The target is translation initiation factor IF-1 from the Parcubacteria group, a small protein that helps bacteria begin protein synthesis.

Its sequence, possibly a single domain of the protein: MKPPFVPPYARQAQGPNKPGELSGVVTETLPNTMFRVDVGDKVILTYLSGKMRVHKIKVMIGDRVVLELDQYGERGRIVRRM

The site is a patch of strands and adjoining loops, approached by this starting nanobody: QLQLVESGGGLVQAGGSMRLSCAASRNTDSYSVGWHRQAPGKQRELVAKIVLGVEIYADSVKGRFTISRDNTKNTVYLQMNSLKVEDTAVYYCAALVLSTNERYWGQGTQVTVSS

Computed backbone of the complex, before any changes:
Amino acid sequence: MKPPFVPPYARQAQGPNKPGELSGVVTETLPNTMFRVDVGDKVILTYLSGKMRVHKIKVMIGDRVVLELDQYGERGRIVRRM
Amino acid sequence: QLQLVESGGGLVQAGGSMRLSCAASRNTDSYSVGWHRQAPGKQRELVAKIVLGVEIYADSVKGRFTISRDNTKNTVYLQMNSLKVEDTAVYYCAALVLSTNERYWGQGTQVTVSS
């Protein structure tokens, strides 16, 4: 297993996920900073957190991301890159 | 319609190695393809998958299992090393259509790890 690539501006995305977070892989970029993310058993629709938008974090197809699901498990908010 | 056929399962001693194969009926580039397993009395769980060249592993198998793909044979492999009794399960190949969440399963192959 090789270490994942982590750009300098995403380094604070280290350590295990907090409760209520999960990780996935970006499979598609969509307009308005939205993305489809494969979270293991399904692909969900996601959007960047406000902090990531403010810091202009770029998310691309193939990136690993950490996200929080909404209360219904249908949409996700991306909180950091891994 | 995608068809998936697993092979390579069987009996192995703890500490041993085994390689599973999953032959797909067509190219799998547009799918997320990998392996799940189900032990008796437990829920089916993700073991490993490849999506857009990125490998994802369950924590319980990291460092011991390796997933790979041979696109010329439409085949996905799971190399399992340092096997433990807890790895005993039916292993299923699975593919997920990235655009629709449609999922396909193989028939499963039994892996039994004896101590």

Numbering runs sequentially along each chain rather than by an antibody scheme. The nanobody's CDR2 lies against target Val25, Thr27, Gly62 and Arg64, while CDR3 reaches Thr27 and Asp41 through Val43. Target Asp38 takes a hydrogen bond from binder Ser32 and a salt bridge from binder Lys49. Every structure here, and every verdict on whether binding rises, falls or holds, is computed rather than measured.

Q: Binder Leu52, in CDR2, rests against target Thr27. What does p.Leu52Thr do?

A: It ranks about the same, so the parent sequence, our best design so far, stays unchanged. Threonine keeps the Thr27 contact and adds target Ile61, suggesting that leucine's full length is unnecessary.

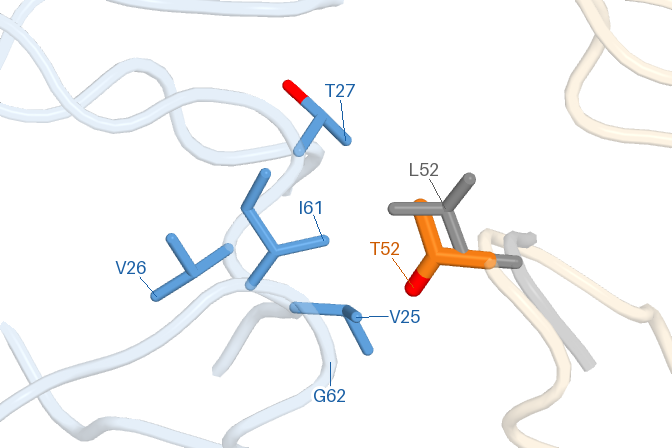
The p.Leu52Thr mutation, with the old side chain gray, the new one orange, and target residues including Thr27 and Ile61 blue. Throughout, dashed lines are the polar contacts of just the one model drawn; the text counts only contacts that most of the models share.

Q: In CDR3, Leu98 touches target Thr27, while Asn101 contacts target Lys42 and Val43 and hydrogen-bonds to the latter's backbone. What follows from p.Leu98Trp with p.Asn101Ser?

A: The pair is far superior by the score and becomes the parent sequence. Trp98 keeps Thr27 and both packs against and hydrogen-bonds to target Asp38, whereas Ser101 only grazes Val43. Binder Leu96 gains Val43, and binder Ile56 leaves target Val25. The broad indole ring plausibly helps, but this round cannot separate the mutations.

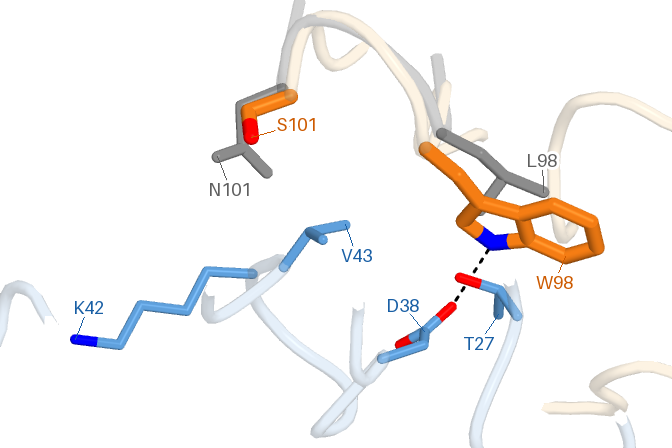
Mutations p.Leu98Trp and p.Asn101Ser beside target Thr27, Asp38, Lys42 and Val43.

Q: Trp98 now engages target Thr27 and Asp38. Glutamine can also donate a hydrogen bond, so how does p.Trp98Gln fare?

A: It ranks far worse, and no reliable binding arrangement emerges. A flexible amide apparently cannot replace a large, flat ring.

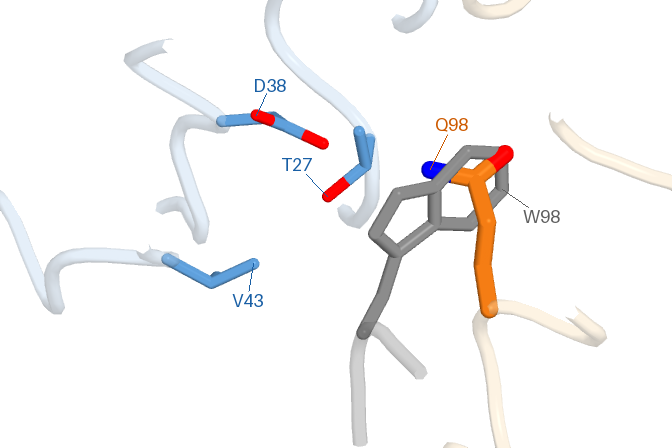
Mutation p.Trp98Gln near target Thr27, Asp38 and Val43.

Q: Next along CDR3, Ser99 only brushes target Glu28 and Arg36. What about p.Ser99Asn?

A: The predicted effect is strongly negative, and the binder's placement becomes uncertain. Serine's faint contacts do not explain this; perhaps the loop needs a small residue here.

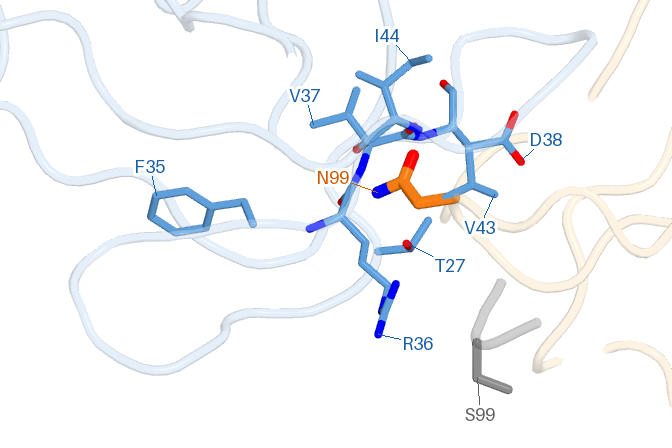
Mutation p.Ser99Asn, overlaid on the parent's pose, near target Thr27, Arg36 and Asp38.

Q: Ser32 in CDR1 hydrogen-bonds to target Asp38, and Leu96 in CDR3 lies against target Lys42 and Val43. What happens with p.Ser32Arg and p.Leu96Phe?

A: The variant is far inferior by the score and cannot be placed with confidence. Arginine could pair with aspartate in principle, but both replacements are bulkier, and either might crowd the interface.

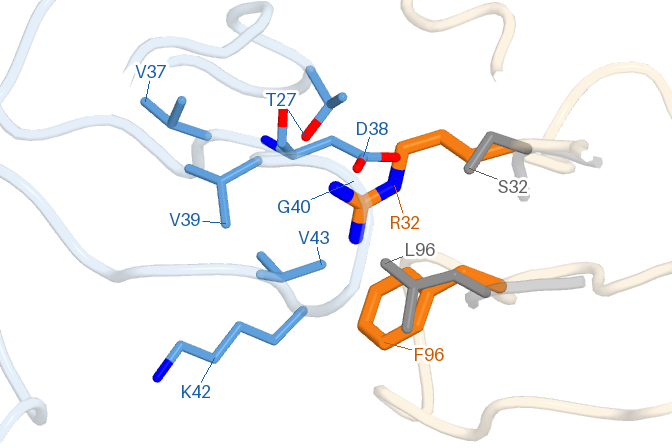
Mutations p.Ser32Arg and p.Leu96Phe, overlaid on the parent's pose, near target Asp38, Lys42 and Val43.

Q: Trp98 contacts target Thr27 and Asp38, and Arg103, also in CDR3, hydrogen-bonds to the backbone of target Asp41. How does p.Trp98Leu with p.Arg103Ser compare?

A: It ranks far worse, with no dependable pose. Lost ring surface, lost reach toward the target's loop, or both could be responsible.

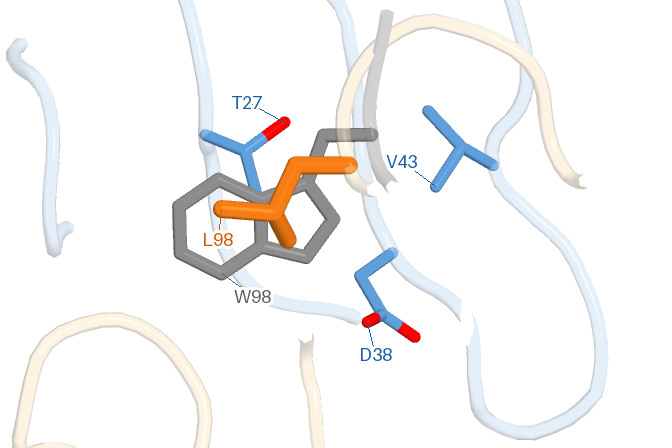
Mutation p.Trp98Leu beside target Thr27, Asp38 and Val43.

Q: Binder Leu52 touches target Thr27, and binder Leu96 touches target Lys42 and Val43. What do p.Leu52Ile and p.Leu96Val bring?

A: They have a large negative predicted effect and leave the pose unresolved. Both positions stay hydrophobic, so shape or reach probably matters, though neither mutation can be blamed alone.

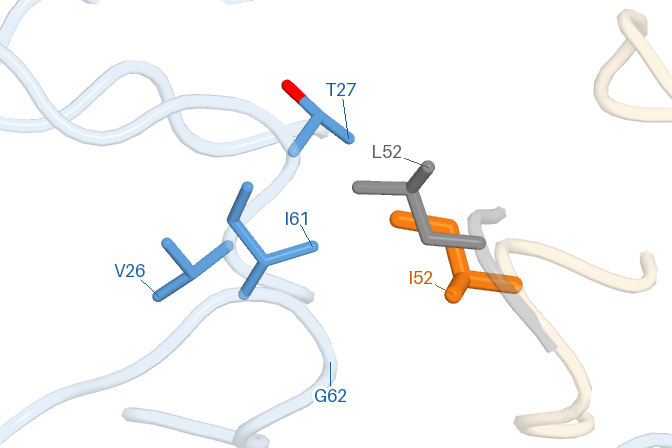
Mutation p.Leu52Ile near target Thr27, Ile61 and Gly62.

Q: Gly53 in CDR2 makes no lasting contact with the target. What should we expect from p.Gly53Asn?

A: It ranks better and joins the parent sequence. Asn53 also lacks a consistent contact, so the effect may be indirect, perhaps through loop shape. Elsewhere, binder Leu96 gains target Asp41, and Ser101 gains a hydrogen bond to the target's Val43 backbone. Binder Trp98 stops packing against Asp38, and Arg103 loses its bond to Asp41.

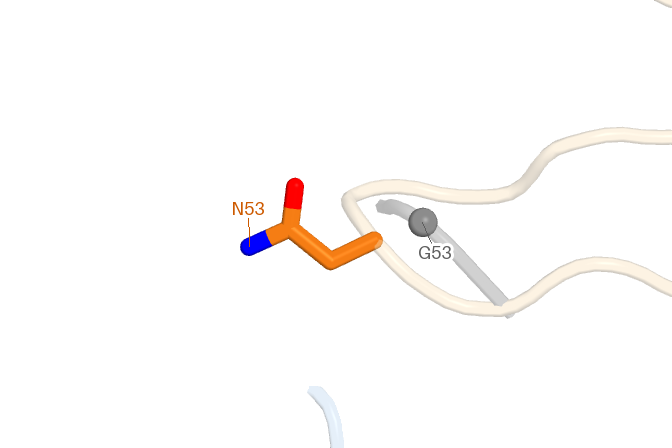
Mutation p.Gly53Asn, with no target residue close enough to draw.

Q: Trp98 now lies against target Thr27 and Val43, still hydrogen-bonded to Asp38. What does p.Trp98Leu do alone?

A: By the score it is far inferior, and no convincing pose is found. This isolates position 98 and suggests that a smaller hydrophobic side chain is insufficient.

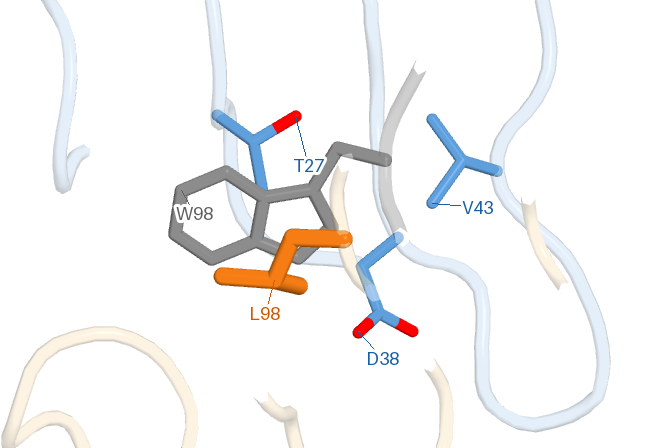
Mutation p.Trp98Leu with target Thr27, Asp38 and Val43.

Q: With Trp98 making those same contacts and Ser101 bonded to the target's Val43 backbone, what if we combine p.Trp98Leu and p.Ser101Asn?

A: The combination ranks far worse. Leu98 touches only Thr27, while Asn101 keeps the backbone bond and rests against Val43. Binder Leu52, Ile56 and Arg103 recover starting contacts, but Leu96 loses target Asp41 and Val43. Asparagine apparently cannot compensate for the missing indole.

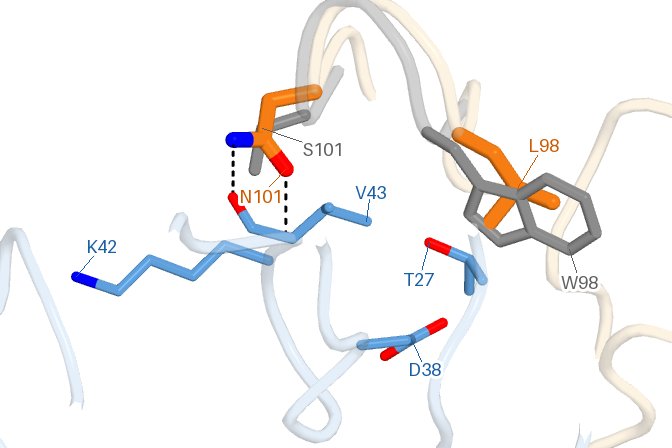
Mutations p.Trp98Leu and p.Ser101Asn beside target Thr27, Asp38, Lys42 and Val43.

Q: Tyrosine is aromatic and a hydrogen-bond donor. Where Trp98 meets target Thr27, Val43 and Asp38, how does p.Trp98Tyr perform?

A: The predicted effect is strongly negative, with no trustworthy placement. Tryptophan's particular size and shape seem to count for more than aromatic character alone.

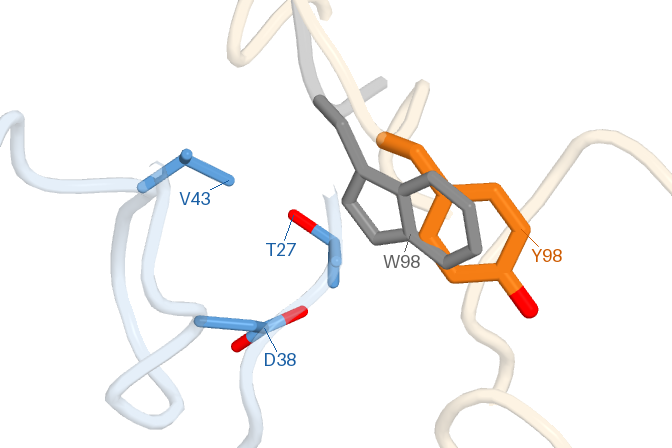
Mutation p.Trp98Tyr near target Thr27, Asp38 and Val43.

Q: In CDR2, Val51 contacts target Val25 and Asp38, and Val54 contacts target Val25 and Arg64. What comes of p.Val51Ala with p.Val54Leu?

A: The pair ranks far worse, and its pose is uncertain. Shrinking one valine, enlarging the other, or both may spoil the fit around Val25.

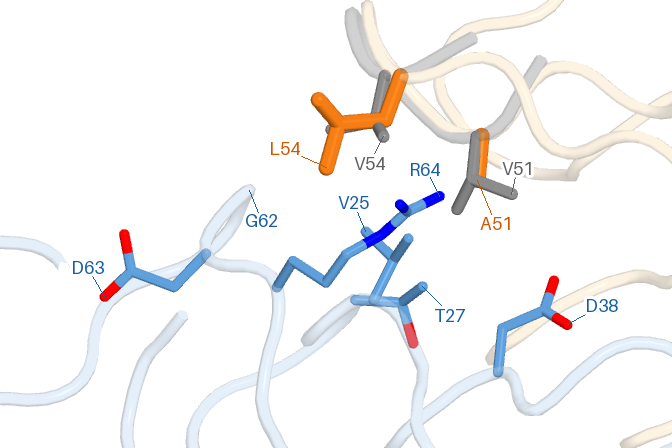
Mutations p.Val51Ala and p.Val54Leu near target Val25, Asp38 and Arg64.

Q: Binder Val51 touches both the nonpolar Val25 and the acidic Asp38 of the target. What does p.Val51Lys do?

A: It is far inferior by the score and yields no reliable complex. Lysine probably fits poorly against Val25, and Asp38 already has a positive partner in binder Lys49.

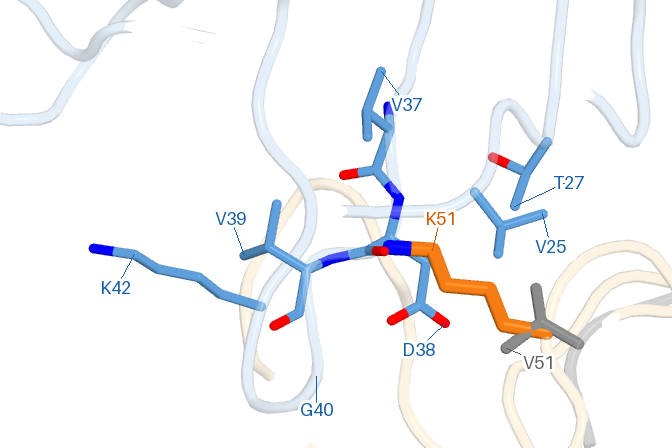
Mutation p.Val51Lys, overlaid on the parent's pose, near target Val25, Thr27 and Asp38.

Q: In the current parent sequence, Leu52 leans on target Ile61. How does p.Leu52Val fare?

A: The predicted effect is positive, and the mutation is carried forward. Val52 contacts target Thr27, Ile61 and Gly62, suggesting that a compact nonpolar group nestles better here. Binder Trp98 gains target Glu28 but loses its hydrogen bond to Asp38, so that bond seems dispensable. Binder Arg103 trades contact with target Asp41 for a hydrogen bond to the Gly40 backbone.

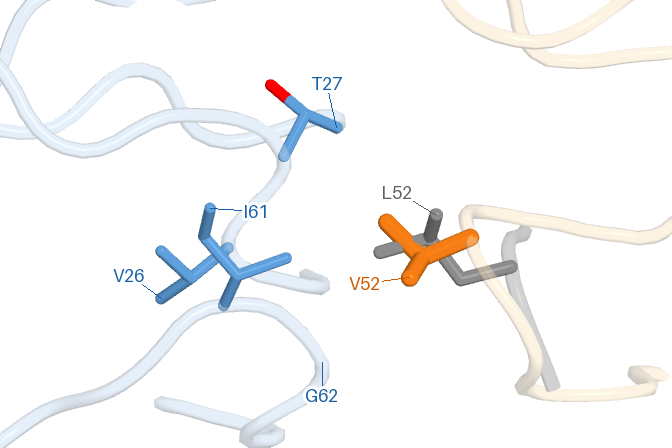
Mutation p.Leu52Val beside target Thr27, Ile61 and Gly62.

Q: With Val52 against target Thr27, Ile61 and Gly62, what happens on making p.Val52Asp?

A: The design ranks far worse and cannot be positioned reliably. Aspartate is also compact, but burying its charge beside Ile61 is probably costly.

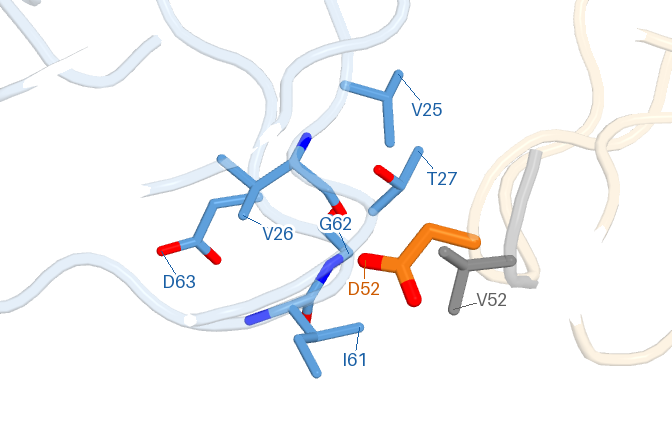
Mutation p.Val52Asp, overlaid on the parent's pose, near target Thr27, Ile61 and Gly62.

Q: Trp98 now covers target Thr27 and Glu28. What about p.Trp98Pro?

A: A large negative effect is predicted, with no settled pose. Proline removes the indole and constrains the backbone, which may also distort CDR3.

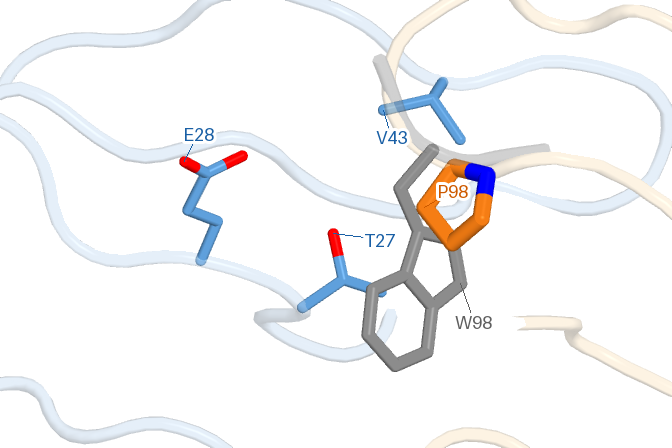
Mutation p.Trp98Pro near target Thr27, Glu28 and Val43.

Q: Given that Trp98 touches target Thr27 and Glu28 without bonding to Asp38, how does p.Trp98Leu rank in this background?

A: It ranks far worse. The binder shifts, and Leu98 reaches only Thr27. Binder Val52 loses target Gly62 and Leu96 loses target Val43, although Ser101 gains target Lys42. The indole may therefore help seat the whole interface.

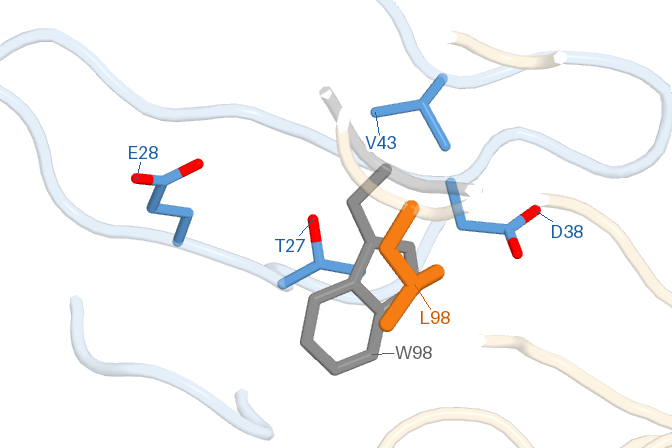
Mutation p.Trp98Leu beside target Thr27, Glu28, Asp38 and Val43.

The best design overall carries p.Leu52Val, p.Gly53Asn, p.Leu98Trp and p.Asn101Ser. It ranks far better than the start, and its interface is predicted with confidence.

Its sequence: QLQLVESGGGLVQAGGSMRLSCAASRNTDSYSVGWHRQAPGKQRELVAKIVVNVEIYADSVKGRFTISRDNTKNTVYLQMNSLKVEDTAVYYCAALVWSTSERYWGQGTQVTVSS

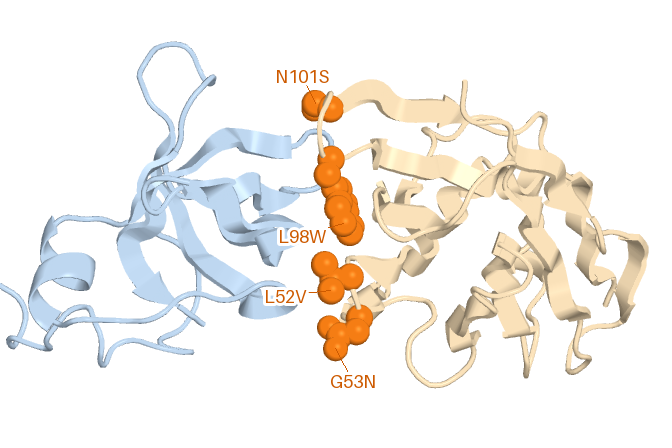
The final complex, with the target pale blue, the binder pale orange and the side chains that differ from the start as orange spheres.

Against this target, the predictions most clearly favor tryptophan at binder position 98, lying over target Thr27 and Glu28. In CDR2 they favor compact nonpolar side chains, with Val51 and Val54 on target Val25 and Val52 against Thr27, Ile61 and Gly62. Asparagine is preferred to glycine at binder position 53, for reasons no direct contact explains.

The best model also keeps binder Ser32 and Lys49 as polar partners of target Asp38, Leu96 along target Asp41 to Val43, and Ser101 and Arg103 bonded to the target's backbone, though none of these positions is tested alone. The predictions argue against glutamine, leucine, tyrosine or proline at binder position 98, lysine at 51, aspartate at 52 and asparagine at 99.